The target is a PqqD family protein from Chloroflexota.

Target sequence: MPVQLQIAEDVLFQTVADEAVLLNIADNHYYGLDDVATRMWQLLAEHGTEEAVIEAMLAEYDVDEATLHQDFAALVTELEQRGLIKRVDRQ

Starting minibinder: MKRLDYEEQRQERERRAREEPPEKYREAARRMFRAAGIDVPSDAVKTRDPTGVPGMWVYRYTVAR

Predicted starting complex, target first:
Amino acid sequence: MPVQLQIAEDVLFQTVADEAVLLNIADNHYYGLDDVATRMWQLLAEHGTEEAVIEAMLAEYDVDEATLHQDFAALVTELEQRGLIKRVDRQ
Amino acid sequence: MKRLDYEEQRQERERRAREEPPEKYREAARRMFRAAGIDVPSDAVKTRDPTGVPGMWVYRYTVAR
Repeated sequence: MPVQLQIAEDVLFQTVADEAVLLNIADNHYYGLDDVATRMWQLLAEHGTEEAVIEAMLAEYDVDEATLHQDFAALVTELEQRGLIKRVDRQ
Repeated sequence: MKRLDYEEQRQERERRAREEPPEKYREAARRMFRAAGIDVPSDAVKTRDPTGVPGMWVYRYTVAR
């Protein structure tokens, strides 16, 4: 079963042109995402799974799947370590 | 429609990662803090945390007191 990824409760998101700022109100951190990372965040919020995000990104960007998997996995790891997303089990 | 050049944008992200975040990010962050009821003084010190992810900047405000 695919793991669902969910945006954490205390995270605010605002676009600035094609980029974004995230705010974690629980600890006064803010985060900047460039245009590619912003798109990954939006698709993650919309779809909730790596497979769906990768599929959508491949349709929008000229990139091979292996590179995209690697970049997305790194982003997810950092977002999870920062408490911006969480993994949820399906029941 | 032409798909975006992922590698060119990725290289731009790595170049920008060595710079201060743009002022527009600071303004947006302050606006979001204010909307959440968090008052960040204009002289608050921001601290950059390390990240291994190109295109992502991590900062926190440290209140001087």

All structures and binding outcomes here are computer predictions, not measurements.

Q: Binder G55 and W57 make backbone hydrogen bonds to target D34 and G32, while M56 rests against target Y31, L33, E78 and L79. Does G55Q/M56Y/W57T bind more tightly than the start?

A: No, predicted binding is essentially unchanged, so the start remains the running best. Both bonds go, but binder Y56 reaches target A74 and L75, and Y59 bonds to target G32, perhaps compensating.

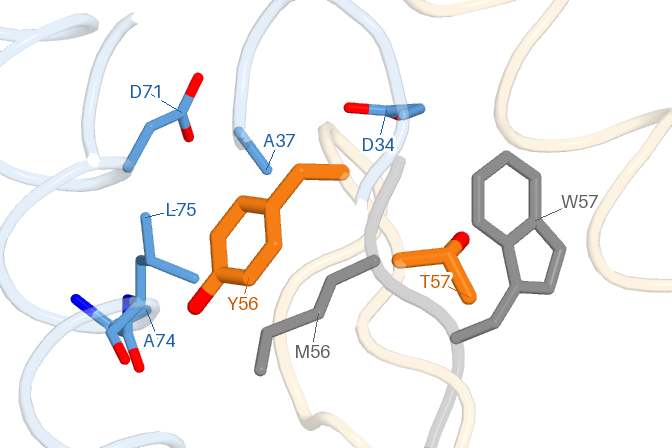
M56Y/W57T near target D34, A74 and L75, overlaid with old side chains gray, new ones orange and target residues blue. Here and below, any dashes link polar atoms that lie close in one sampled model; the text counts only contacts that most of the models share.

Q: Binder R13 salt-bridges target D34, and R60 touches target H29. Would R13K/R60M be a stronger or weaker candidate?

A: Neither; it is predicted to be equivalent and is set aside. Both replacements touch those same partners, and the lost salt bridge seems dispensable here.

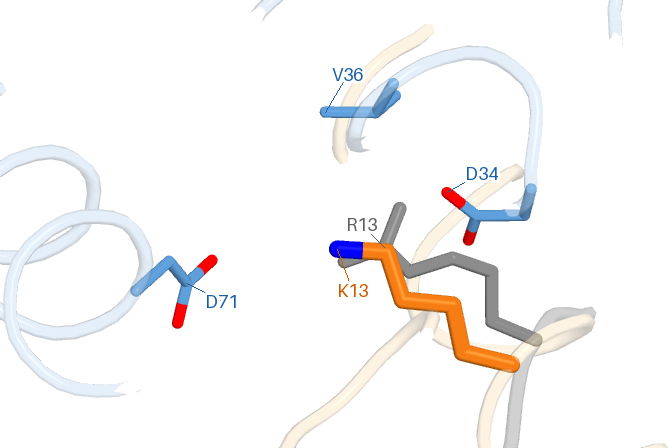
R13K beside target D34, V36 and D71.

Q: Y25, in the binder's second helix, contacts target E19, V21, G32 and L33; strand residue W57 lies against target G32 and D34. Does Y25W/W57H lose affinity?

A: No, it gains predicted affinity and becomes the running best. W25 keeps the hydrogen bond to E19 and now packs against L33, while H57 retains the backbone bond to G32. The larger ring at 25 may cover this patch better, though either edit could be responsible.

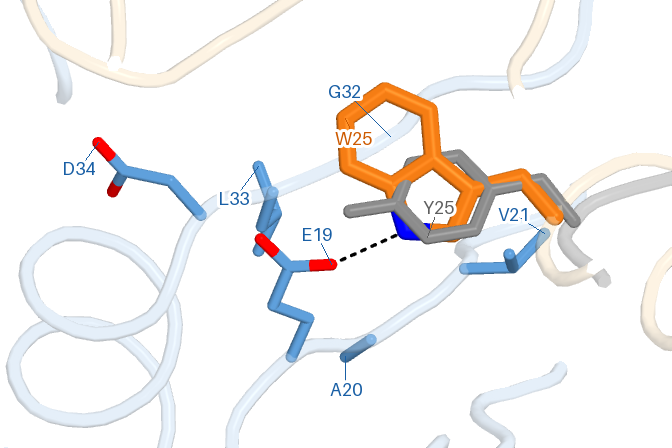
Y25W among target E19, V21, G32 and L33.

Q: Binder M56 nestles among target Y31, L33, L75 and L79, and H57 bonds to target G32. What is the expected effect of M56F/H57D?

A: It is expected to diminish binding. F56 adds target L84 and D57 keeps the backbone bond, so the contacts don't explain the drop.

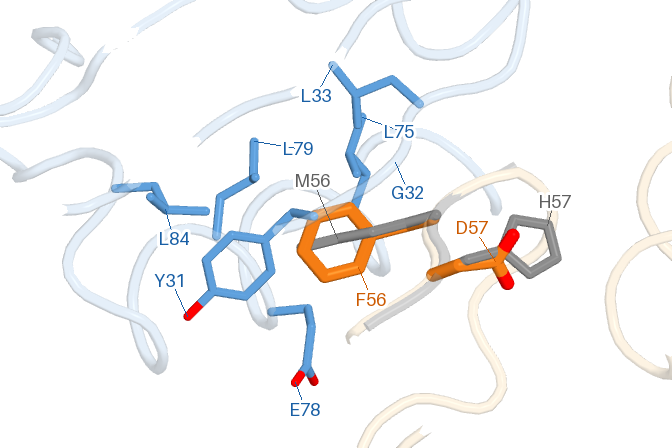
M56F/H57D with target Y31, G32, L33, L79 and L84.

Q: Binder P21 and A29 touch target Y30, while K24 meets target V16 and salt-bridges E19. Is P21G/K24M/A29M a gain or a loss?

A: A large predicted loss, with no reliable bound arrangement. Methionine cannot keep the salt bridge at 24 and may crowd Y30 at 29.

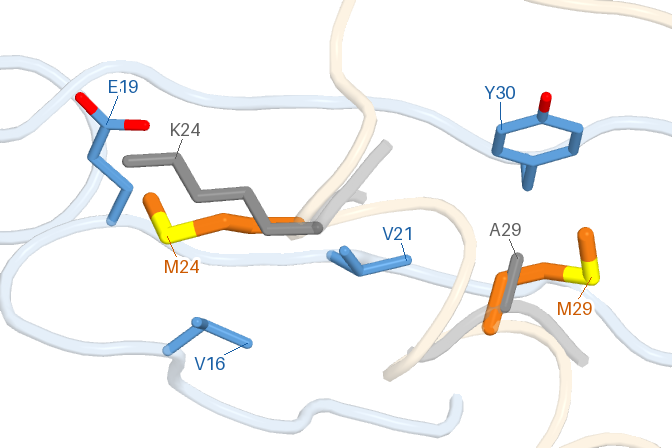
K24M/A29M near target V16, E19, V21 and Y30.

Q: Binder P50 touches target E78, and Y59 packs and pairs backbones with target Y30. Does P50Y/Y59N bind more tightly than the running best?

A: No, modelled binding is weaker. Y50 finds no lasting partner and N59 only grazes Y30, suggesting a loosened strand pairing.

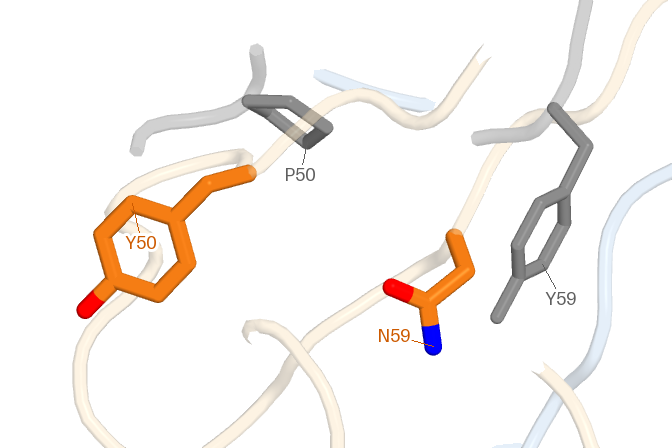
P50Y/Y59N, with the old binder laid onto the new pose.

Q: Binder R3 bonds to target L58's backbone and lies along E60 to D62; R26 skims target Y30. Would R3S/R26T be stronger or weaker?

A: Weaker, the prediction suggests. T26 gains a hydrogen bond to Y30, but S3 nearly lets go and binder L4 loses two backbone bonds, probably loosening the N-terminal loop.

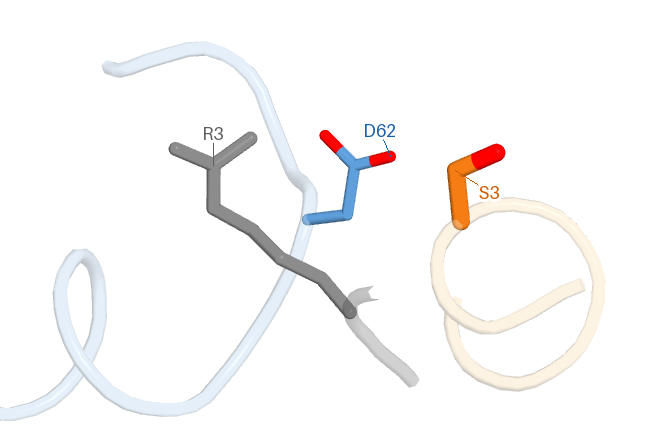
R3S overlaid beside target D62.

Q: Binder F33 covers target L23 and Y30, and A44 also touches that tyrosine. Does F33N/A44P lose affinity?

A: Yes, predicted affinity falls sharply. Both new residues reach Y30, but N33 abandons L23, and binder K24 and W25 lose their bonds to target E19. Asparagine likely suits this greasy patch poorly, and proline may distort the third helix.

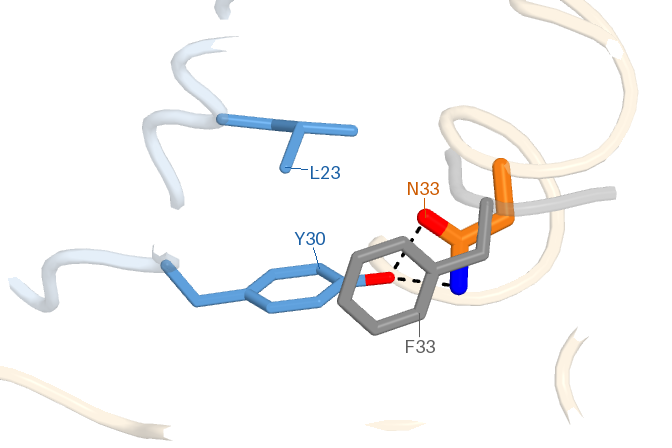
F33N beside target L23 and Y30.

Q: Binder Y6 sits among target V36, Y61, V63 and L68, A29 touches target Y30, and P50 meets target E78. What should we expect from Y6K/A29Y/P50N?

A: Greatly diminished binding is expected, and no convincing complex emerges. Lysine may fit the hydrophobic patch badly, or enlarging residue 29 may again cause crowding.

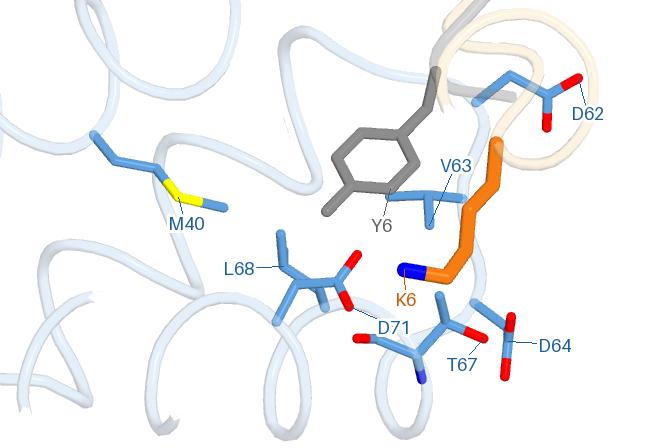
Y6K overlaid near target M40, V63, L68 and D71.

Q: Binder M1 has no steady partner, while loop residues V53 and P54 touch target L75, E78 and D71. Is M1R/V53G/P54G a gain or a loss?

A: A predicted gain, and the new running best. R1 stays unengaged and the glycines only brush the target, but binder R13 gains a salt bridge to D71. A more flexible loop may let the first helix settle differently, although binder L4 loses backbone bonds.

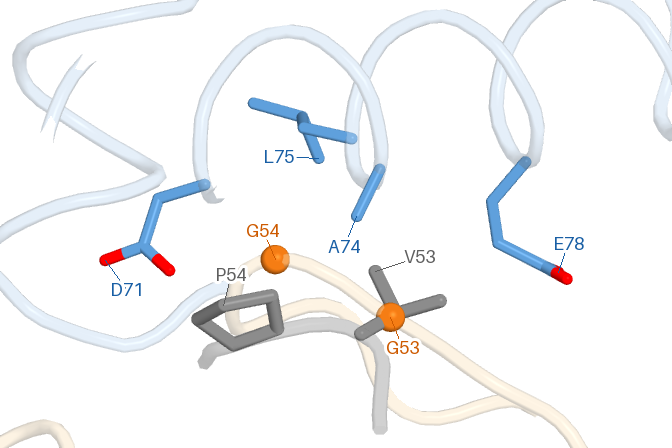
V53G/P54G along target D71, A74, L75 and E78.

Q: Binder L4 touches target D62, and binder Y61 contacts target L23, N28 and H29 and bonds to D27's backbone. Does L4F/Y61F bind more tightly?

A: No, computed binding is weaker. F4 has no stable contact, and F61 keeps a backbone bond to N28 but loses D27. The missing hydroxyl may contribute.

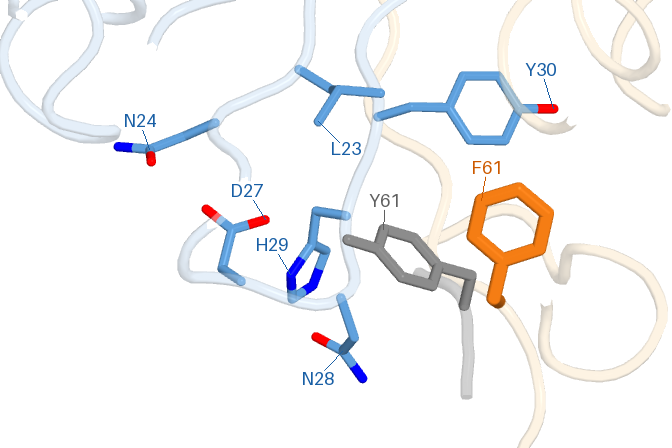
Binder Y61F near target L23, D27, N28 and Y30.

Q: Binder R3 salt-bridges target D35, W25 covers target V21 and L33, and G55 bonds to target D34's backbone. Would R3K/W25Y/G55I be stronger or weaker?

A: Far weaker in the prediction, with no dependable placement. Tyrosine at 25 is tolerated in the starting design, so suspicion leans toward the other edits, particularly the bulky, branched isoleucine.

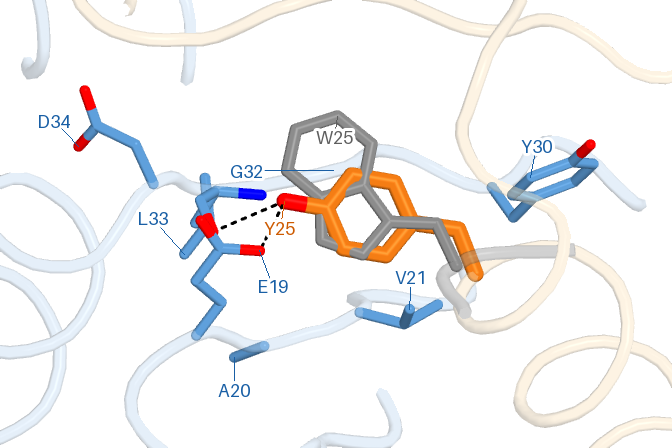
W25Y among target E19, V21, G32 and L33.

Q: Binder K2 contacts target L58 through Y61, while Y6 occupies the patch around target V36 and V63 and bonds to D71. Does K2R/Y6P lose affinity?

A: No, predicted affinity rises, making this the running best. R2 pairs backbones with target E60 and D62. P6 touches only target T67, but binder L4 now covers V36, Y61 and V63 on the target. The N-terminus apparently rearranges, with leucine taking over the tyrosine's patch.

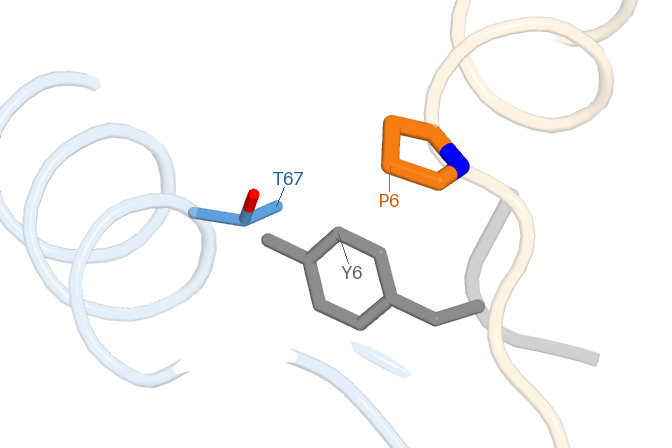
Y6P overlaid beside target T67.

Q: Binder L4 fills that patch and bonds to target D62's backbone, as G55 does to target D34's. What is the expected effect of L4I/G55Y?

A: Binding is expected to diminish. I4 keeps the packing, but both backbone bonds vanish and the binder shifts, with Y55 reaching target V63, T67 and L68. The large ring may drive that move.

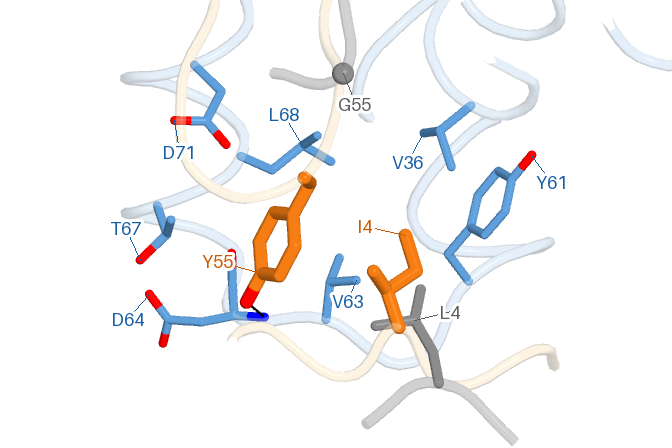
L4I/G55Y overlaid near target V36, V63, T67 and L68.

Q: Binder L4 holds the same patch, while Q9 only skims target V36 and D71. Is L4F/Q9R a gain or a loss?

A: A predicted loss. F4 touches more of the target but drops the backbone bond to D62. R9 salt-bridges target D34 and D71 as binder R13 loses D34, so the arginines may compete.

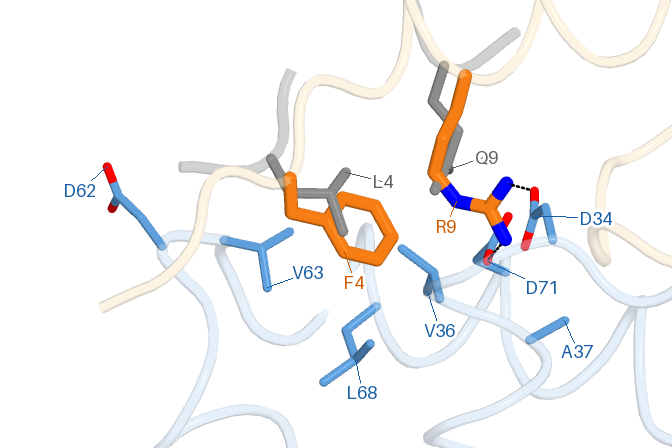
L4F/Q9R with target D34, V36, D62 and D71.

Q: Binder R16 salt-bridges target E19, G52 grazes target E78, and Y59 pairs with target Y30. Does R16K/G52K/Y59Q bind more tightly?

A: No, predicted binding is far weaker, with no trustworthy structure to inspect. Both candidates replacing Y59 fare worse, hinting that its ring matters, though neither isolates it.

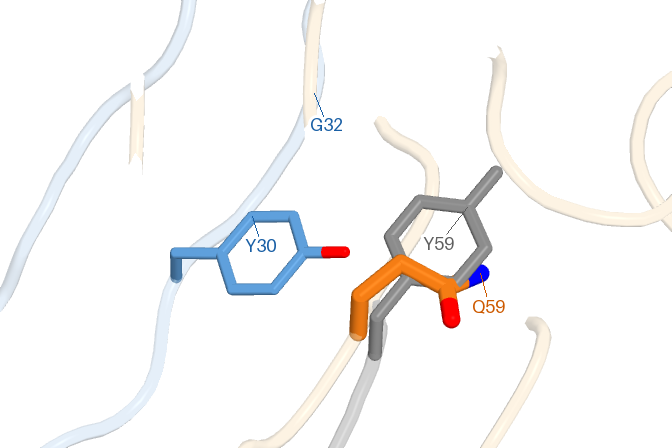
Y59Q beside target Y30 and G32.

The best design overall carries M1R/K2R/Y6P/Y25W/V53G/P54G/W57H and is predicted to bind far better than the start, through a confidently modelled interface.

Final sequence: RRRLDPEEQRQERERRAREEPPEKWREAARRMFRAAGIDVPSDAVKTRDPTGGGGMHVYRYTVAR

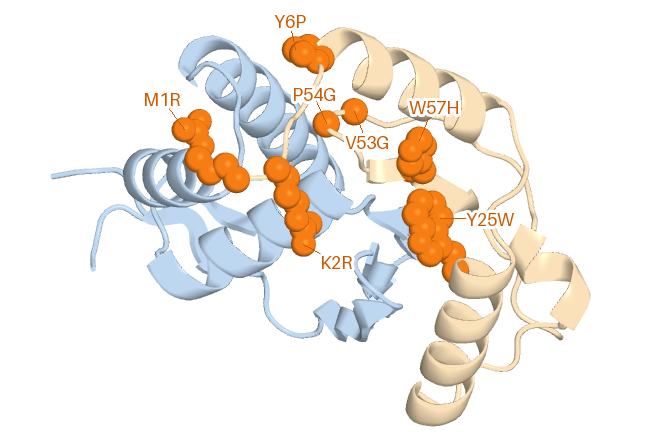
The final complex, with the target pale blue, the binder pale orange and changed side chains as orange spheres.

The predictions favor a binder that pairs backbones with this target in two places: binder G55, H57, Y59 and Y61 along target N28 to D34, and binder R2 and L4 along target E60 to D62. Around those bonds they favor hydrophobic side chains: leucine at 4 against target V36 and V63, tryptophan at 25 over target V21 and L33, M32 and F33 around target L23, and methionine at 56 beside target Y31 and L79. Tyrosines suit binder positions 59 and 61, while positive charges at 13, 16 and 24 complement target D34, D71 and E19.

Because the edits come in groups, the warnings are tentative. On the binder, the predictions argue against enlarging A29, putting small polar residues at 33 or 59, placing phenylalanine at 4, or adding a bulky hydrophobic side chain at 55.